User: Which surface does this minibinder cover? The target is the lysozyme inhibitor LprI-like N-terminal domain-containing protein from Herbaspirillum.

Target sequence: MKALLRSLSLLGALLVLGSQAAQAADCTKAATQAEMNACASQTLTQSDADLNATYMAYRDKLDRARQNELREVQLAWLKYRDLSCRFESAASAGGSVAATVRQTCLAEKTRQRTDELKALAGCQEGDVACVR

Starting binder sequence: QGFFEIDLENPTEEQVKKAYKNAKILRKGFKELIEKEGDNGNLEKAVEVLAKYIKIFEEGLKKKDYKDVVKKLLSAKPLPQSAALYVGVLLNP

Predicted structure:
């Protein structure tokens, strides 16, 4: 019990507190607008955490010069994600649905980026596309 | 709050000092991004939130009252969710 509380306190406002089975934890059952909004927010939070962990793990495999290049790529990708999802959600402007649409877009693009970095990190020895 | 490693039940001076250092790095990094790329609205909000966090950390360190830091952080406006990925990039140059 104390170990679980200490681990969760390291993340601050994390939505996962063991027994915290919030509505957003079961996104397959979200039925109300409030539940769908919470689900979209939780999904984005998890996708961001996954990408941050993946980015850090891959960065740690690179020398300093490649780390600097990866940082610049990631900042450009963040701008792309934010602008793209703002553009894609423009038709929903002016309501709580707009926030859900934008957050869903952000989460999906974030998941795709995580897959890209995992592929780079997992490339085989001798693959000419491997960045070291 | 989720981006600072402070034990909510037993906060320590070392945790608050680390959070303070990181908050200053983040605020500077967001300001530099705004200058370079322009303000998309979410970065300015992150700067404002971090400025308030920095004041909370400074007061707590001066008073050596780290439970007060946690109390004030839990009552404070969180960083915008859109800022989350910038944190990982900016803290690891």
């Amino acid at each position: 019990m104390k170990a679980l509380l200490r681990s969760l306190s390291l993340l601050g406002a994390l939505l996962v507190l063991g027994s915290q089975a919030a509505q957003a934890a079961d996104c397959t059952k979200a039925a109300t607008q409030a539940e769908m909004n919470a689900c979209a927010s939780q999904t984005l939070t998890q996708s961001d955490a996954d990408l941050n962990a993946t980015y850090m793990a891959y960065r740690d495999k690179l020398d300093r010069a490649r780390q600097n290049e990866l940082r610049e790529v990631q900042l450009a990708w963040l701008k792309y994600r934010d602008l793209s999802c703002r553009f894609e959600s423009a038709a929903s402007a002016g309501g709580s649905v707009a926030a859900t649409v934008r957050q869903t877009c952000l989460a999906e693009k974030t998941r795709q980026r995580t897959d890209e970095l995992k592929a780079l990190a997992g490339c085989q020895e001798g693959d000419v596309a491997c960045v070291r | 709050q989720g981006f600072f490693e402070i034990d909510l039940e037993n906060p320590t001076e070392e945790q608050v000092k680390k959070a303070y250092k990181n908050a200053k790095i983040l605020r500077k990094g967001f300001k530099e991004l705004i200058e370079k790329e322009g303000d998309n609205g979410n970065l300015e909000k992150a700067v404002e939130v971090l400025a308030k966090y920095i004041k909370i950390f400074e007061e707590g360190l001066k008073k050596k009252d780290y439970k007060d830091v946690v109390k004030k952080l839990l009552s404070a406006k969180p960083l915008p969710q859109s800022a989350a990925l910038y944190v990982g990039v900016l803290l690891n140059p």

Advisor: It covers a mostly helical face, where the target's Leu51, Tyr55, Leu75, Trp77 and Leu78 lie among charged residues such as Asp48, Lys79 and Asp82. The binder's fourth helix makes most of the contact, through Gln81, Leu85, Tyr86 and Val89. All structures and outcomes here are computed, with binding effects predicted from modelled interfaces rather than measured. Each design is built on the best so far, the current lead, and compared with it.

User: What happens with E9H/E37K?

Advisor: Predicted affinity falls sharply. Binder Glu9 has no lasting target contact, but Glu37, in the first helix, forms a salt bridge with target Lys79. A lysine there would face a like charge, a plausible cause, though the edited binder cannot be placed reliably enough to check.

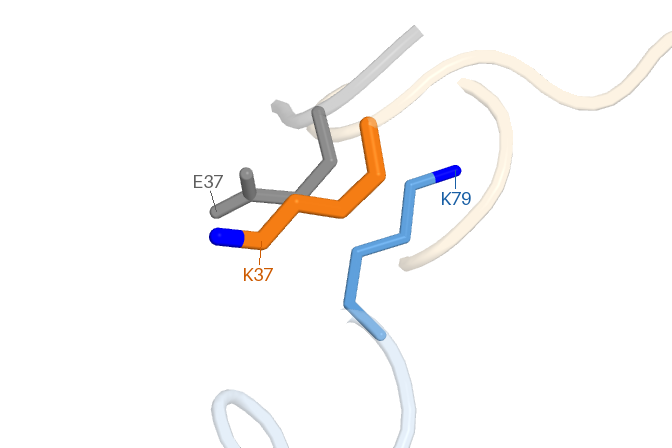
E37K is shown near target Lys79, with the old side chain gray, the new one orange and target residues blue. Dashes in these pictures mark polar contacts in a single prediction; the text goes by what most predictions agree on, which may be fewer bonds.

User: And F4D/I6V/L85Y?

Advisor: This is expected to be a much weaker binder. The binder's loop residues Phe4 and Ile6 have no regular contacts to lose, whereas Leu85 nestles against target Asp48, Leu51, Trp77 and Leu78. Tyrosine may be too bulky there, but no dependable binding arrangement emerges and the edits cannot be separated.

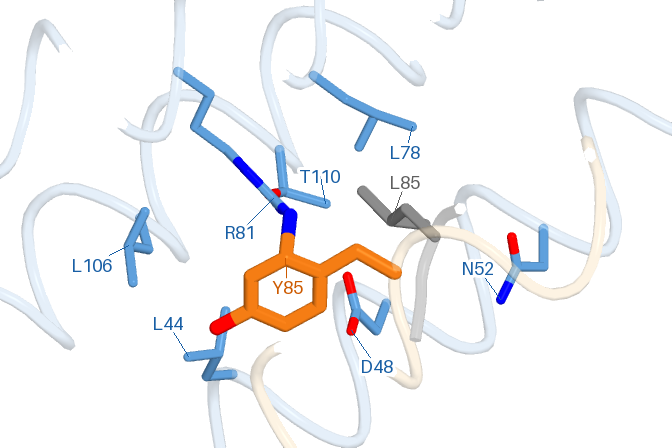
L85Y is shown with target residues including Asp48, Leu78 and Arg81.

User: What about K18E/N42A/K52E?

Advisor: The predicted effect is negative. These binder positions, in the first two helices and the loop between them, make no consistent target contact before or after. The binder shifts and becomes more negatively charged, but the contacts don't explain the decline.

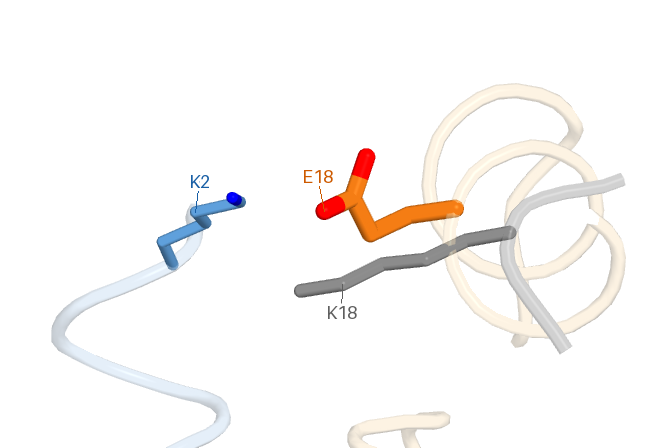
K18E is shown with target Lys2.

User: How does E5K/E37K fare?

Advisor: Predicted affinity drops steeply, leaving no trustworthy model of the complex. Binder Glu5 starts without a stable contact, while Glu37 again loses the charge that pairs with target Lys79. A similar result with a different companion edit casts suspicion on E37K.

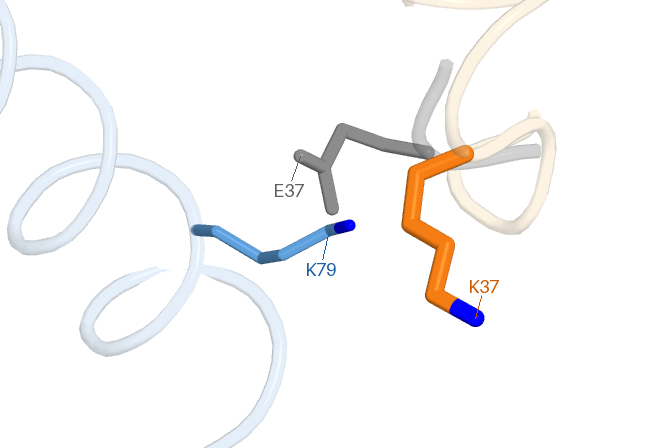
E37K is shown beside target Lys79.

User: What does A84P do in the fourth helix?

Advisor: It is expected to make a weaker binder. Binder Ala84 only grazes target Asp48 and Asn52. Proline gains a backbone hydrogen bond to Asn52, but the binder moves and its Gln81 loses hydrogen bonds to target Ser41 and Thr45. The rigid ring may disturb how this helix sits.

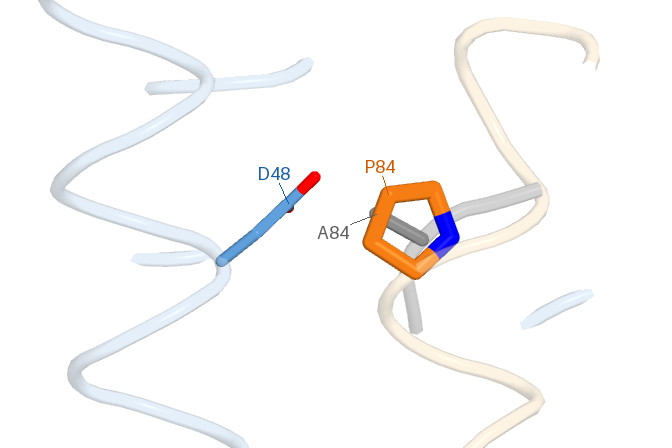
A84P is shown with target Asp48.

User: And Q1M/L85Q?

Advisor: Predicted affinity falls. Binder Met1 gains only a faint contact with target Met56. Gln85 keeps target Leu78 and hydrogen-bonds to Arg81, but gives up leucine's contacts with Asp48, Leu51 and Trp77. As the binder shifts, its Leu33 leaves target Leu75 and its Gln81 loses a bond to Ser41. A polar amide may suit this partly greasy site poorly.

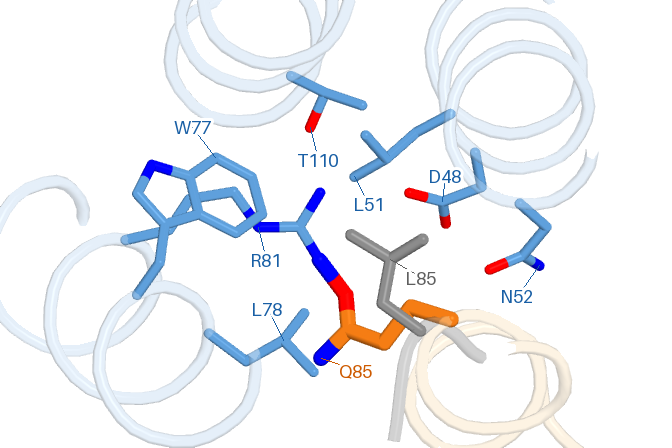
L85Q is shown with target residues including Leu51, Trp77, Leu78 and Arg81.

User: What comes of N40Y, in the loop after the first helix?

Advisor: Predicted affinity rises, making this the current lead. Binder Asn40 merely brushes target Asp82 and Arg86. With the binder repositioned, Tyr40 lies against target Lys79, Asp82 and Leu83, and its backbone hydrogen-bonds to Arg86. The broad ring probably covers leucine and the hydrocarbon stem of lysine in a way the short asparagine cannot.

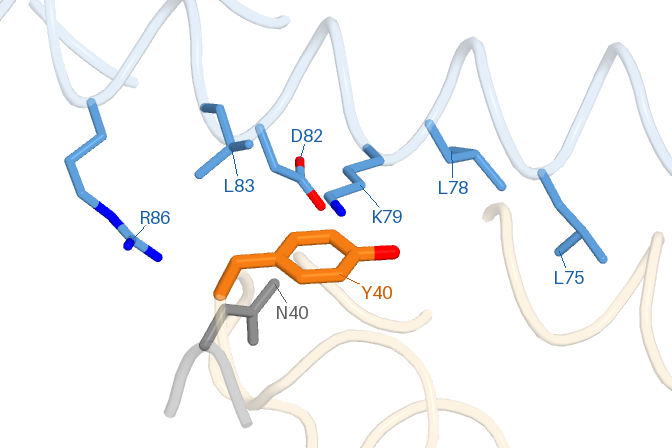
N40Y is shown with target residues including Lys79, Asp82, Leu83 and Arg86.

User: With Tyr40 in place, what does I6F/G88V do?

Advisor: The predicted effect is positive, and both edits join the current lead. Binder Phe6 reaches target Leu10, where isoleucine had no regular partner. In the fourth helix, Gly88 hardly meets target Asn52, Tyr55 and Met56, while valine fits against them. Each edit adds nonpolar contact, so either or both could account for the gain.

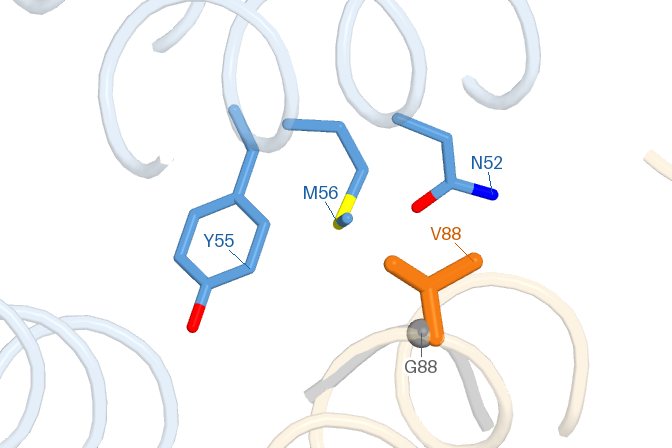
G88V is shown with target Asn52, Tyr55 and Met56.

User: How about F4A/N92H?

Advisor: Predicted affinity is essentially unchanged, so neither edit is kept. Near the binder's C-terminus, His92 reproduces asparagine's contacts with target Met56 and Arg59, including the backbone hydrogen bond to Arg59. Binder Ala4 trades phenylalanine's slight touch on target Leu11 for backbone bonds to Ser9 and Leu10, without a net benefit.

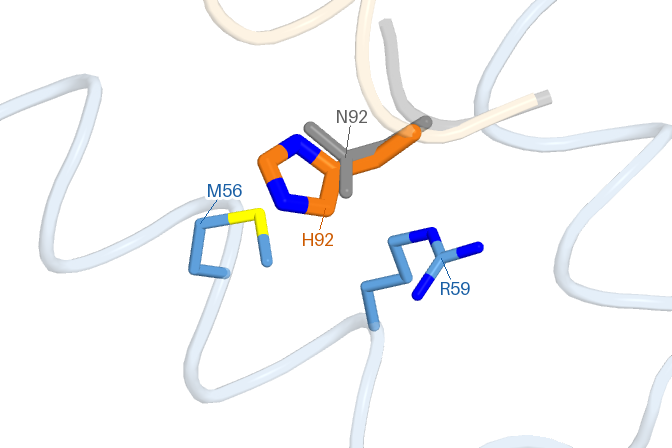
N92H is shown with target Met56 and Arg59.

User: And N10D?

Advisor: The predicted effect is neutral, and the current lead stays. Neither asparagine nor aspartate at this binder loop position holds on to the target, which may be why the added charge matters little. Binder Leu33 picks up contact with target Leu75, to no evident advantage.

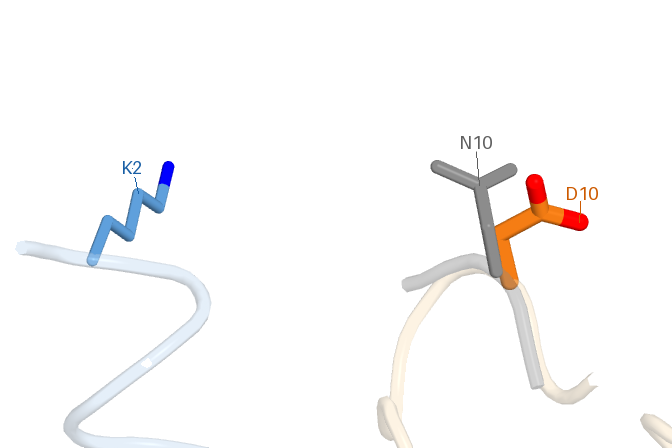
N10D is shown with target Lys2.

User: What is the outcome for Y40R/V89I/L90K?

Advisor: A far weaker binder is expected, with no reliable placement on the target. The edits remove the binder's Tyr40 ring and enlarge Val89, which sits among target Tyr55, Arg71, Gln74 and Leu75. Binder Leu90, just touching target Arg71, becomes a lysine. Crowding, or repulsion from target Lys79 and Arg71, could contribute, but no single cause is isolated.

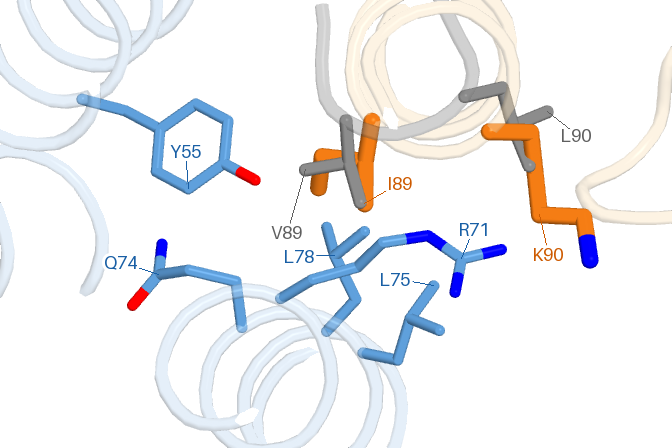
V89I/L90K is shown with target residues including Tyr55, Arg71, Gln74 and Leu75.

User: What about V88T/V89M?

Advisor: Predicted affinity declines. Binder Thr88 keeps valine's neighbours and adds a hydrogen bond to target Asn52. Met89 retains target Tyr55, Gln74, Leu75 and the backbone bond to Arg71, but no longer rests against Arg71. Binder Asn92 also loses its backbone bond to target Arg59. Extra polarity at 88 or extra length at 89 may spoil the fit.

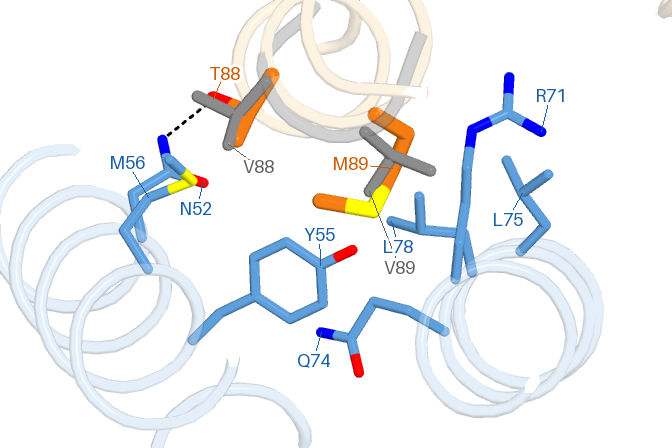
V88T/V89M is shown with target residues including Asn52, Tyr55, Arg71 and Leu75.

User: Does E5A change anything?

Advisor: Predicted affinity holds about level, so the edit is set aside. In the current lead, binder Glu5 leans on target Leu11, whereas alanine skims target Leu5, Arg6 and nearby residues. The binder shifts, bringing its Phe4 onto target Leu10 and its Leu8 onto target Leu5. These loop contacts seem fairly interchangeable.

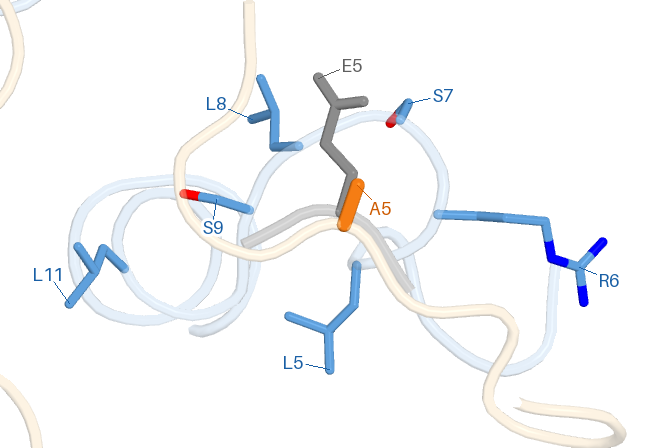
E5A is shown with target residues including Leu5, Arg6, Ser9 and Leu11.

User: And E37K/L85K?

Advisor: The predicted effect is strongly negative, and the model finds no convincing complex. The binder gives up Glu37's salt bridge with target Lys79 and puts a charge where Leu85 meets target Leu51, Trp77 and Leu78. Both could be costly, and since E37K accompanies it, L85K cannot be judged alone.

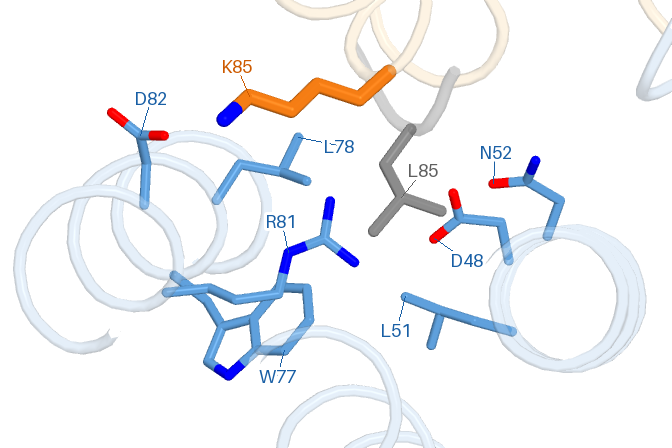
L85K is shown with target residues including Asp48, Leu51, Trp77 and Leu78.

User: How does Q1E/L73A/L85S compare?

Advisor: Predicted affinity stays much the same, and the current lead is retained. Binder Ser85 replaces leucine's packing with a hydrogen bond to target Asp48. Binder Glu1 loses a glancing contact with target Leu15, and Ala73, in the third helix, remains marginal. Elsewhere, binder Tyr53 and Leu74 gain contact with target Leu14 and Leu17. These gains and the new bond may compensate, so leucine at 85 is not indispensable.

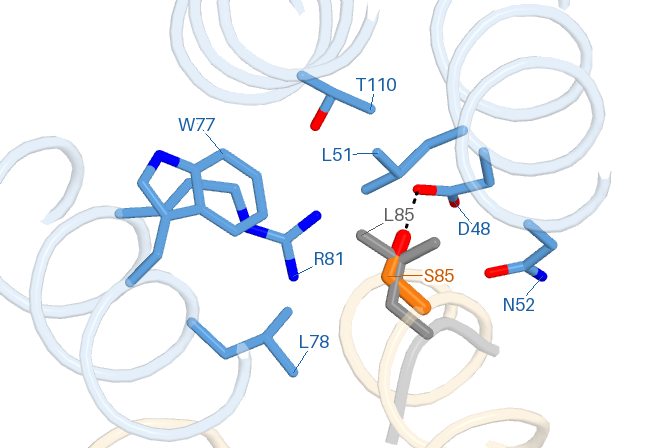
L85S is shown with target residues including Asp48, Leu51, Trp77 and Leu78.

User: What happens with L33M/P78E/Q81M?

Advisor: This is expected to be a stronger binder, and it becomes the current lead. Binder Met81 keeps glutamine's contact with target Leu44 but drops its hydrogen bonds to Ser41, Thr45 and Gln103. Binder Met33 loses a light touch on target Leu75, and loop position 78 has no persistent contact either way. The binder resettles, its Asp39 gaining a backbone bond to target Arg86 as Tyr40 leaves target Asp82. That bond or methionine's greasier fit may help, but the contacts don't clearly explain the gain.

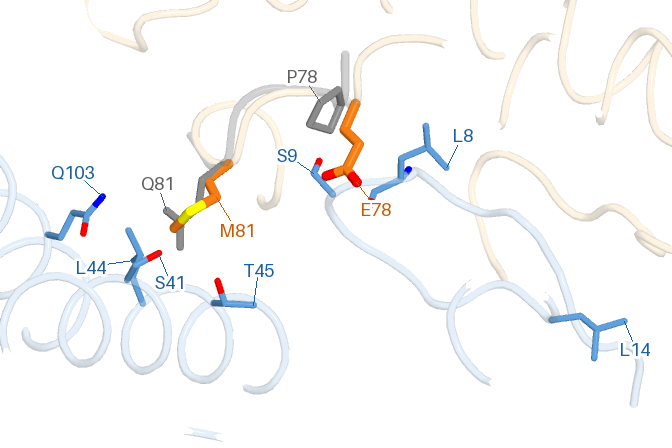
P78E/Q81M is shown with target residues including Ser41, Leu44, Thr45 and Gln103.

User: From there, what does Y40H/E78M do?

Advisor: Predicted affinity falls a long way. Binder His40 keeps tyrosine's partners and adds a hydrogen bond to target Asp82, while Met78 reaches target Leu14 and Leu15. However, the binder shifts, its Glu37 loses the salt bridge with target Lys79, and its Ala84 loses target Asp48 and Asn52. Those losses appear to outweigh the additions, whichever edit causes them.

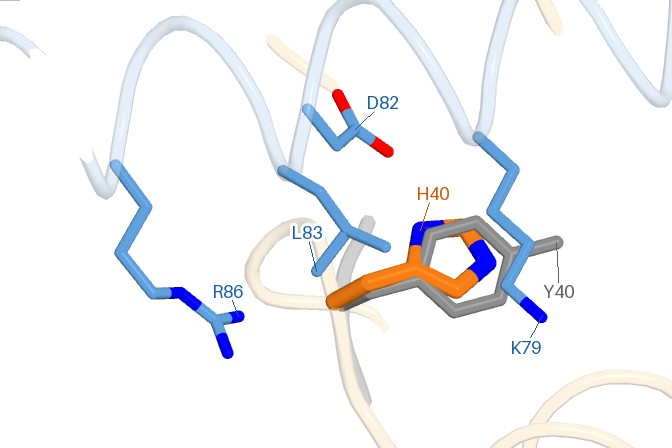
Y40H is shown with target Lys79, Asp82, Leu83 and Arg86.

User: And A84H?

Advisor: The predicted effect is negative. In the current lead, binder Ala84 sits against target Asp48, and its backbone hydrogen-bonds to Asn52. With histidine the binder moves and only grazes them. Taken with the proline result, this suggests that a small, helix-friendly residue lets the helix seat best.

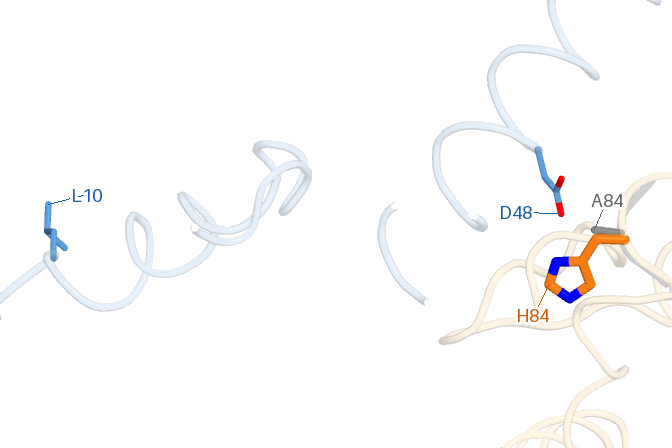
A84H is shown with target Leu10 and Asp48.

User: What about F6I/L8E/V88M?

Advisor: It is expected to be a considerably weaker binder. Binder Phe6 now rests on target Leu5, a contact that isoleucine loses, although binder Glu8 meets that residue more closely than leucine did. Met88 keeps target Asn52 and Met56 but loses Tyr55, and the shifted binder's Ala84 comes away from target Asp48 and Asn52. The longer methionine may unseat the helix, though the loop edits could share the blame.

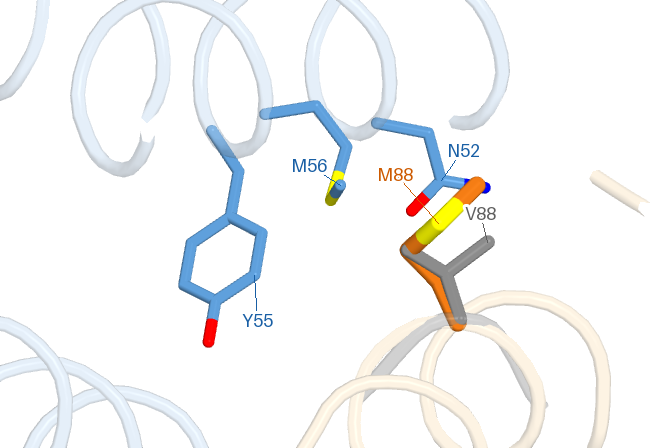
V88M is shown with target Asn52, Tyr55 and Met56.

User: Which design comes out best overall?

Advisor: The one carrying I6F/L33M/P78E/Q81M together with N40Y and G88V. Its predicted affinity is far above the starting binder's, and its interface is modelled with confidence.

Final binder sequence: QGFFEFDLENPTEEQVKKAYKNAKILRKGFKEMIEKEGDYGNLEKAVEVLAKYIKIFEEGLKKKDYKDVVKKLLSAKELPMSAALYVVVLLNP

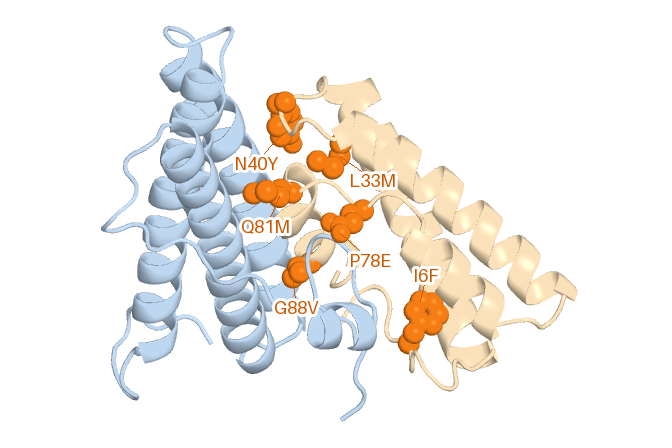
The whole final complex is shown with the target pale blue, the binder pale orange and side chains that differ from the start as orange spheres.

User: So what does this target want from a binder?

Advisor: The predictions favor a closely seated, largely nonpolar fourth helix. That means a small alanine at 84 by target Asp48, and compact valines at 88 and 89 around target Tyr55. Leu85 fits against target Leu51, Trp77 and Leu78, although serine is tolerated alongside other edits. Met81 meets target Leu44, and Tyr86 covers target Leu78 while hydrogen-bonding to Asp82. Beyond the helix, binder Asn92 and Pro93 offer backbone bonds to target Arg59.

At the other edge, the predictions favor an acidic residue at 37 facing target Lys79, and tyrosine at 40 over Lys79 and Leu83, the only gain traced to a single edit. Binder Phe6 adds nonpolar contact with the target's N-terminal loop, though its share is uncertain.

They disfavor proline or histidine at 84. On the evidence of combined edits, they also disfavor lysine at 37, arginine or histidine at 40, tyrosine, glutamine or lysine at 85, and replacing either valine. A new hydrogen bond alone is a poor guide, since several designs gain one while their predicted affinity falls.